Mutating a helical minibinder against an NTF2 family protein

The target, a nuclear transport factor 2 (NTF2) family protein from Actinomycetospora, or possibly one domain of it: MSAAAGSVGGTTAAALEATVRGYMDACTAGDADGIAGFLSGNARHYFPPDMYDGPWKGARVIAQRWATAVRERGSSWTVDAIVVDEPRRQAVCEWTHHKGSLGVILRGAEWYEFDDDGLITEIRAYYASPQAPDHTRLELGGFDYAGRGYPYA

The starting binder, 89 residues long: SSDDDREEDEAYERMLRHFIAASQINLARIRALLRKLQEMLAENPGNTDTRAKLERIIELVKDIIETVLAQIAELRAMLEEVRRRLRAQ

The two are predicted to dock like this:
Amino acid sequence: MSAAAGSVGGTTAAALEATVRGYMDACTAGDADGIAGFLSGNARHYFPPDMYDGPWKGARVIAQRWATAVRERGSSWTVDAIVVDEPRRQAVCEWTHHKGSLGVILRGAEWYEFDDDGLITEIRAYYASPQAPDHTRLELGGFDYAGRGYPYA
Amino acid sequence: SSDDDREEDEAYERMLRHFIAASQINLARIRALLRKLQEMLAENPGNTDTRAKLERIIELVKDIIETVLAQIAELRAMLEEVRRRLRAQ
Repeated sequence: MSAAAGSVGGTTAAALEATVRGYMDACTAGDADGIAGFLSGNARHYFPPDMYDGPWKGARVIAQRWATAVRERGSSWTVDAIVVDEPRRQAVCEWTHHKGSLGVILRGAEWYEFDDDGLITEIRAYYASPQAPDHTRLELGGFDYAGRGYPYA
Repeated sequence: SSDDDREEDEAYERMLRHFIAASQINLARIRALLRKLQEMLAENPGNTDTRAKLERIIELVKDIIETVLAQIAELRAMLEEVRRRLRAQ
């Protein structure tokens, strides 16, 4: 079945934007079936080196990992800005990840690639905070979250 | 200092070198993303809404680059300190 049940169908800029926003909304809802519906079966999610035991391979793995993050950390995401490159079926977004139960906020960018059915085939995450031996904070240093209207604990 | 203290410092040095190398790879990838975003901006002259979104994302990516550079500097300072301890043992 090649039905794009999780996507809005098609590869116009509007459809691909709605797919990214729908994917993020499904992640926030902790809805593993919904998340997987936006992804191709063999989709891949890349992270900076050594983060989250990445890369995550497969729609079900990605979906389960994010649904777990909601259950365990109260995670939610917003798409703060998004641009679609329609001819190449690619997109880039600015996201905010709130770990509500931990009082932590993360910032970053994500690059997306889509197949010709409009399903996400690849996600590359770029985080605001670099890796460090004992550094657990994944936020921009010196960034005025409060003054810019982002929730921050 | 004991053999255990030296082994701990040697393991710490290796860990710091790994994270510096990983951060340098990450920085190169983030700079590649910045270049791609700048290309997209150039491809959208006169599209005010798209350009504003791209400029917002570009500023975020520039902030990420500055953060990673600062962290690499911190890691290098930590590496220098552990190497100083190892030379003194």

Two binder helices lie across the target's strands and neighboring loops. The site combines nonpolar residues, including Val83, Val92, Trp111, Tyr126 and several prolines, with charged ones such as Asp85, Arg88 and Glu94. All structures and outcomes here come from computed models of the complex, not from measurement. Each design mutates the incumbent, the best binder so far, and is compared with it.

1. R56N changes a second-helix arginine that lies against the target's Asp80 and forms a salt bridge with Glu94. The design ranks far worse and is dropped. No reliable binding arrangement is predicted. Asparagine is uncharged and much shorter, so it may fail to reach Glu94.

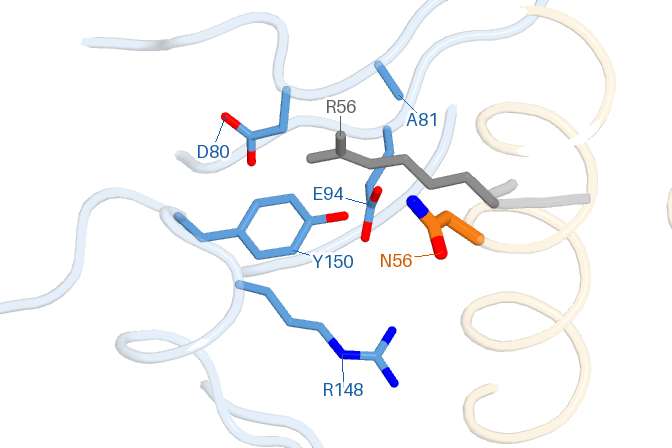
R56N near target Asp80, Ala81 and Glu94, with the old side chain gray, the new one orange and target residues blue. Throughout, dashed lines are the polar contacts of just the one model drawn; the text counts only contacts that most of the models share.

2. R56Q replaces the same arginine, while V68T changes a valine with no consistent target contact. The pair ranks better and becomes the incumbent. Gln56 hydrogen-bonds to the target's Glu94, Thr68 makes no lasting contact, and binder Thr67 loses target Pro130. Glutamine's extra methylene may supply the reach asparagine lacks. The salt bridge appears dispensable, though neither mutation can be credited alone.

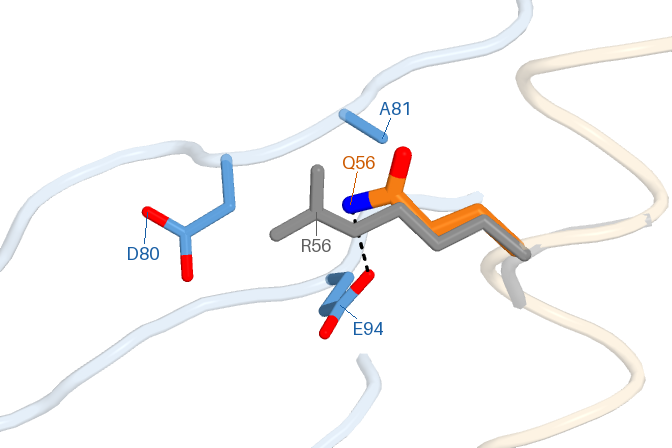
R56Q near target Asp80, Ala81 and Glu94, with the old binder overlaid on the new pose.

3. M15D alters a first-helix methionine with no regular target partner, and Q56Y replaces the glutamine bonded to target Glu94. This design ranks far worse, with no trustworthy placement on the target. A new charge at 15 or a bulky ring at 56 could be responsible.

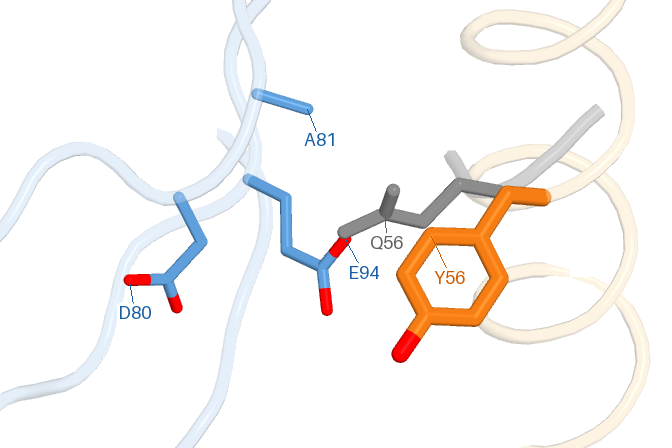
Q56Y overlaid on the earlier pose, beside target Asp80, Ala81 and Glu94.

4. I57V removes one methyl group from an isoleucine nestled against the target's Ala81, Val92 and Cys93. The result ranks worse. Val57 only grazes Ala81, Val92 and Glu94, and binder Lys53 loses target Val83. Isoleucine probably fills space over these strands that valine leaves empty.

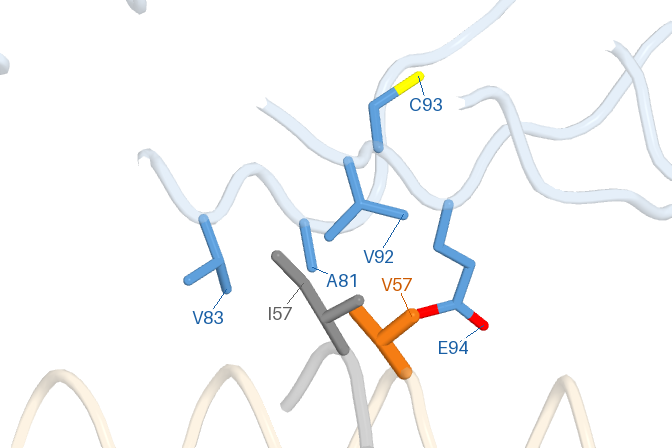
I57V among target Ala81, Val83, Val92, Cys93 and Glu94.

5. K36R changes a lysine that rests on target Trp111, near the like-charged Arg88. I64V shortens an isoleucine touching target Tyr127 and Ala128. Together they rank far worse. Both new residues keep those packing partners, but Arg36 now sits near the target's Arg124. Repulsion there or looser packing at 64 might contribute, although such similar contacts hardly explain so large a fall.

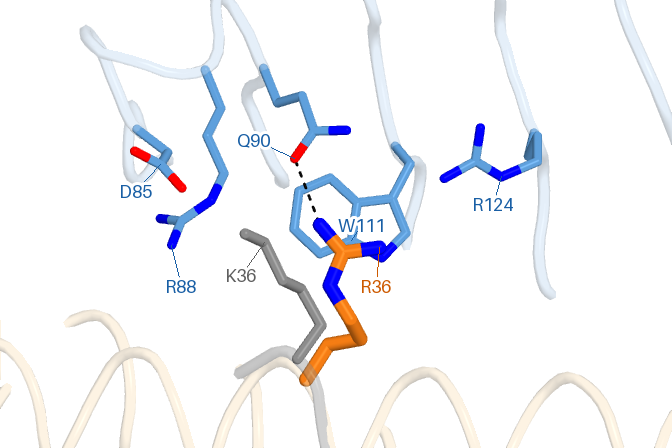
K36R with target Asp85, Arg88, Gln90, Trp111 and Arg124.

6. A22R and N26I both face one target loop, where the binder's alanine meets Pro49 and its asparagine brushes Pro48 and Pro49. The design ranks far worse, and its position on the target is uncertain. Arginine may crowd a spot suited to alanine, or branched isoleucine may fit the loop poorly.

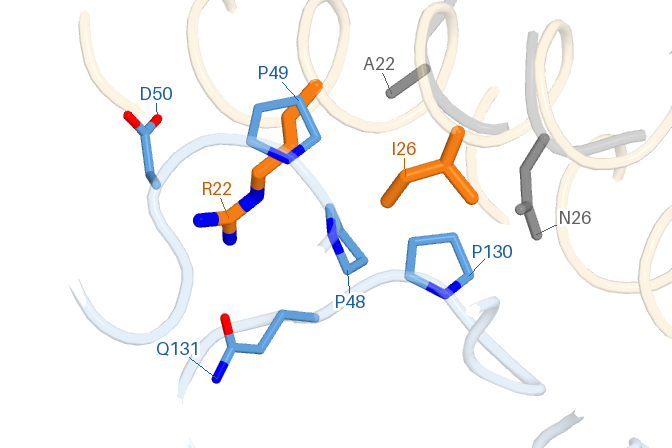
A22R and N26I beside target Pro48, Pro49 and Asp50.

7. Q56Y now comes alone, again replacing the hydrogen-bond partner of target Glu94. It ranks far worse. Tyr56 still bonds to Glu94 and also touches target Ala81, so the contacts do not explain the loss. A rigid ring may suit this spot less than flexible glutamine or arginine. This mutation could also account for design 3 without any harm from M15D.

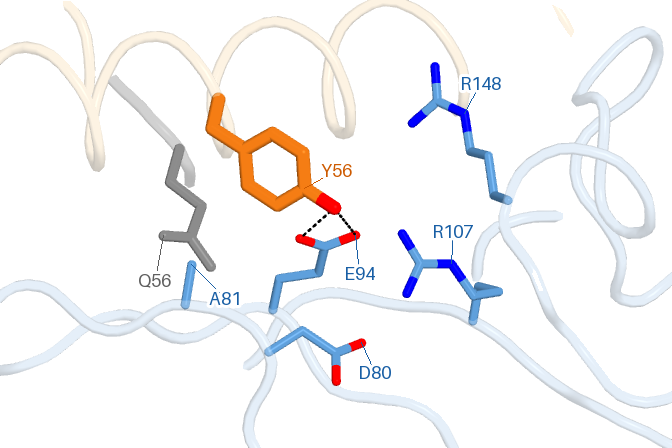
Q56Y near target Asp80, Ala81, Glu94 and Arg107.

8. L33Y enlarges a leucine lying against the target's Trp111 and Tyr126. E43Y replaces a glutamate that pairs with target Arg88, close to the like-charged Asp85. The combination ranks far worse and yields no dependable complex. Crowding at the aromatic patch and loss of the salt bridge are both plausible causes.

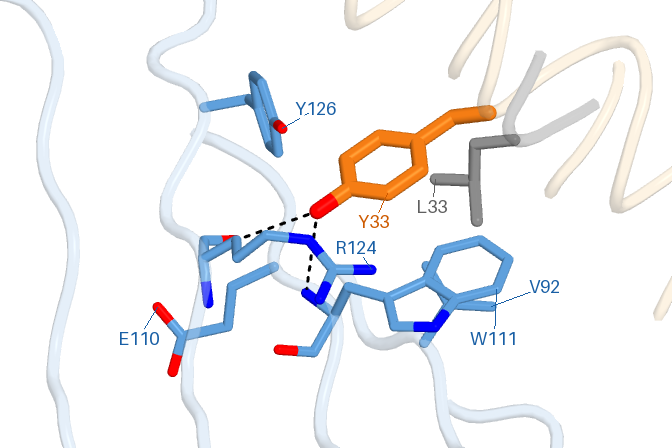
L33Y with target Val92, Trp111, Arg124 and Tyr126.

9. M15A trims the methionine that lacks a consistent target contact, and T50A trims a threonine that skims target Val83. Again the design ranks far worse, with no convincing docked position. So little contact is at stake that the cause is unclear, though these side chains might support the binder's own fold.

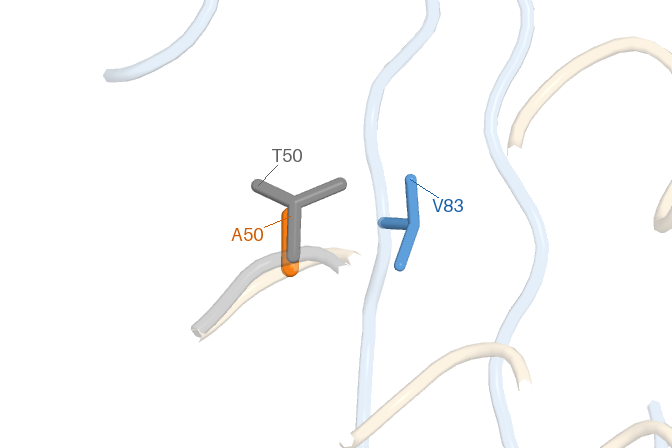
T50A overlaid on the earlier pose, next to target Val83.

10. Y12F removes the hydroxyl from a tyrosine with no stable target partner. L60A cuts back a leucine covering target Glu94, Gly108 and Ala109. This pair ranks far worse, and the model cannot place it reliably. Glycine and alanine leave room for a larger partner, so a gap at 60 is the likelier cause, though Y12F is not excluded.

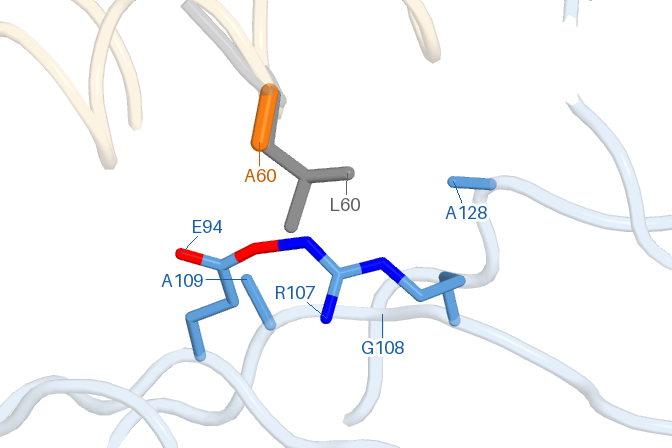
L60A overlaid on the earlier pose, near target Glu94, Gly108 and Ala109.

11. M78R changes a methionine late in the second helix that makes glancing contact with target Arg137. The design ranks better and takes over as incumbent. Arg78 has no consistent target contact in this model, while binder Phe19 gains one with target Ala132. The benefit may be indirect, perhaps because arginine suits an exposed position and lets the helices settle against the loop.

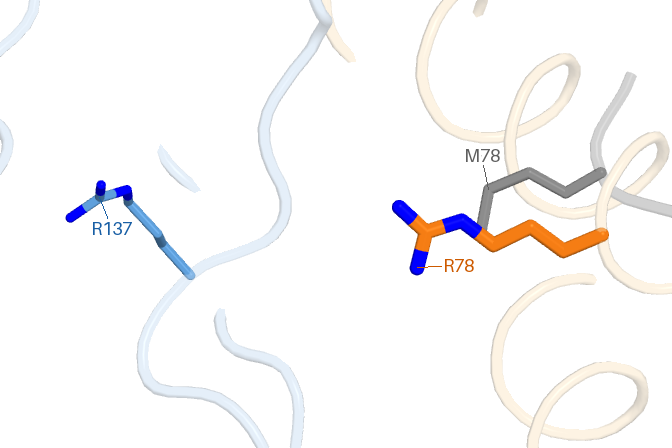
M78R beside target Arg137.

12. M15V replaces the methionine that still has no regular target partner, and L54E replaces a leucine resting on target Val83. The pair ranks better and is carried forward. Val15 meets target Pro133, and Glu54 keeps the Val83 contact. Binder Leu33 gains target Val92, while binder Lys36 touches target Asp85 and hydrogen-bonds to Gln90. Binder Met40 and Lys53 lose target Trp111 and Val83, respectively. A small reseating of the helices may explain the gain, which cannot be assigned to either mutation.

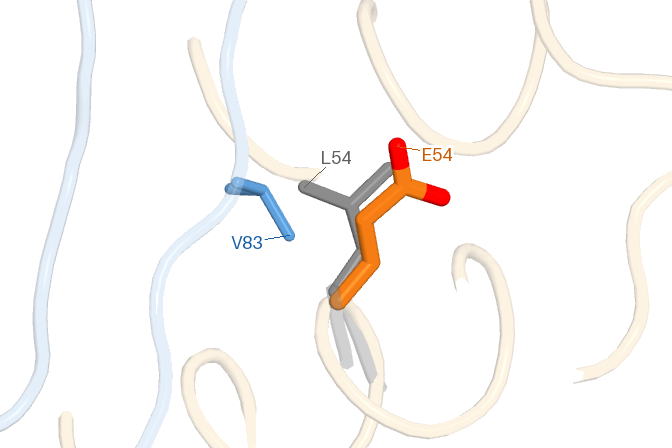
L54E next to target Val83.

13. E54L and T68V restore two starting residues, replacing the glutamate on target Val83 and a threonine that now brushes target Pro130. The design ranks far worse, with no credible binding arrangement. Both restored residues are tolerated in the starting binder, so their effect probably depends on the surrounding sequence.

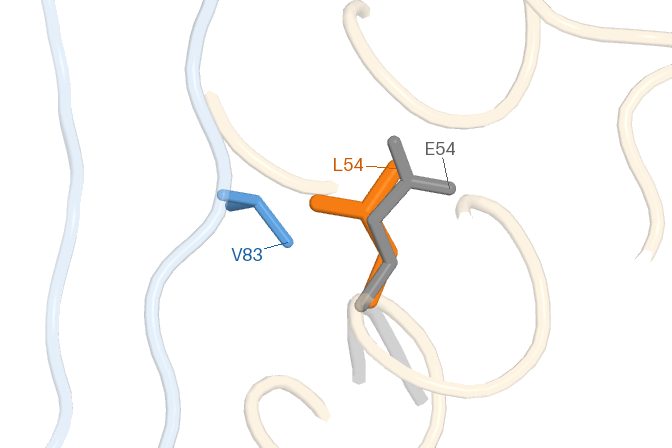
E54L overlaid on the earlier pose, beside target Val83.

14. E54L again replaces the glutamate on target Val83, this time with L75T, which changes a leucine touching target Pro133. This too ranks far worse. Leu54 keeps Val83, but Thr75 has no lasting contact and the binder shifts. Its Phe19 trades target Ala132 and Pro133 for Thr136, and its Ala22 leaves target Pro49. Binder Met40 and Gln56 pick up target Trp111 and Ala81, respectively. Shorter, polar threonine may release the loop, although E54L, shared with design 13, could also be responsible.

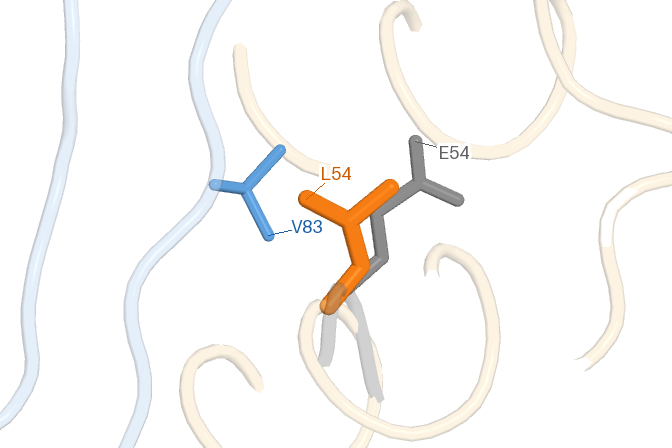
E54L near target Val83, with the old binder overlaid on the new pose.

15. Q56N shortens the glutamine bonded to target Glu94, and T67W enlarges a threonine that is back in contact with target Pro130. The design ranks far worse, and no reliable complex emerges. Asparagine's short reach may again be at fault, as in design 1, and tryptophan may crowd the loop.

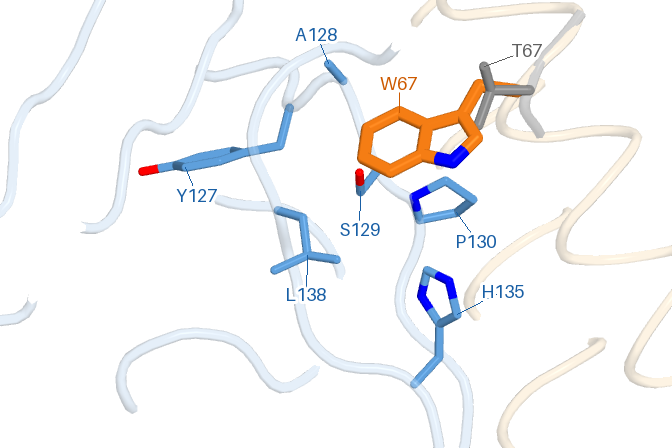
T67W overlaid on the earlier pose, near target Tyr127, Ala128 and Pro130.

The best binder is design 12, which carries M15V, L54E, R56Q, V68T and M78R. It ranks far better than the start, and its interface is predicted with confidence. In this model, binder Lys36 and Arg78 also form salt bridges with target Asp85 and Asp134, respectively.

Its sequence: SSDDDREEDEAYERVLRHFIAASQINLARIRALLRKLQEMLAENPGNTDTRAKEEQIIELVKDIIETTLAQIAELRARLEEVRRRLRAQ

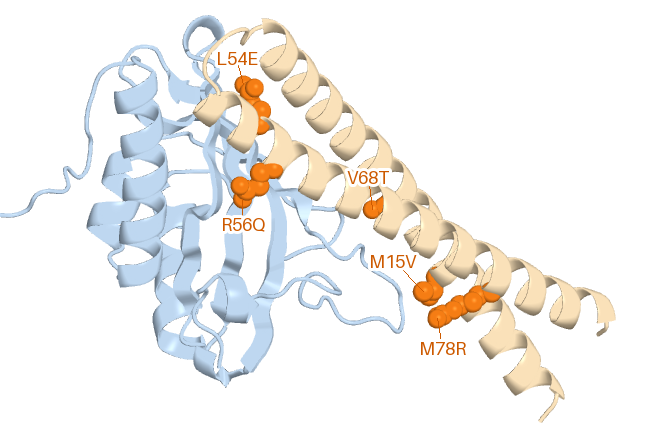
The final complex, with the target pale blue, the binder pale orange and the mutated side chains as orange spheres.

For this target, the predictions favor aliphatic side chains over the strands. Binder Ile57 fills the space by target Ala81, Val92 and Cys93, where valine does less well. Binder Leu33, Leu37, Met40, Leu60 and Ile64 extend that nonpolar surface, though none is tested alone. Position 56 favors a flexible polar side chain long enough to reach target Glu94, with glutamine in the best design. Asparagine and tyrosine are the residues to avoid there.

At the loops, the favored model keeps small Ala22 against target Pro49, His18 bonded to target Asp50, and Val15, Phe19 and Leu75 around target Pro133. Charged residues line the margins: binder Lys36, Glu43 and Arg78 find opposite charges, and Glu54 accompanies the best result. On the weaker evidence of paired mutations, the predictions discourage added bulk at 22, 33 and 67, smaller side chains at 60, 64 and 75, and a return to leucine at 54.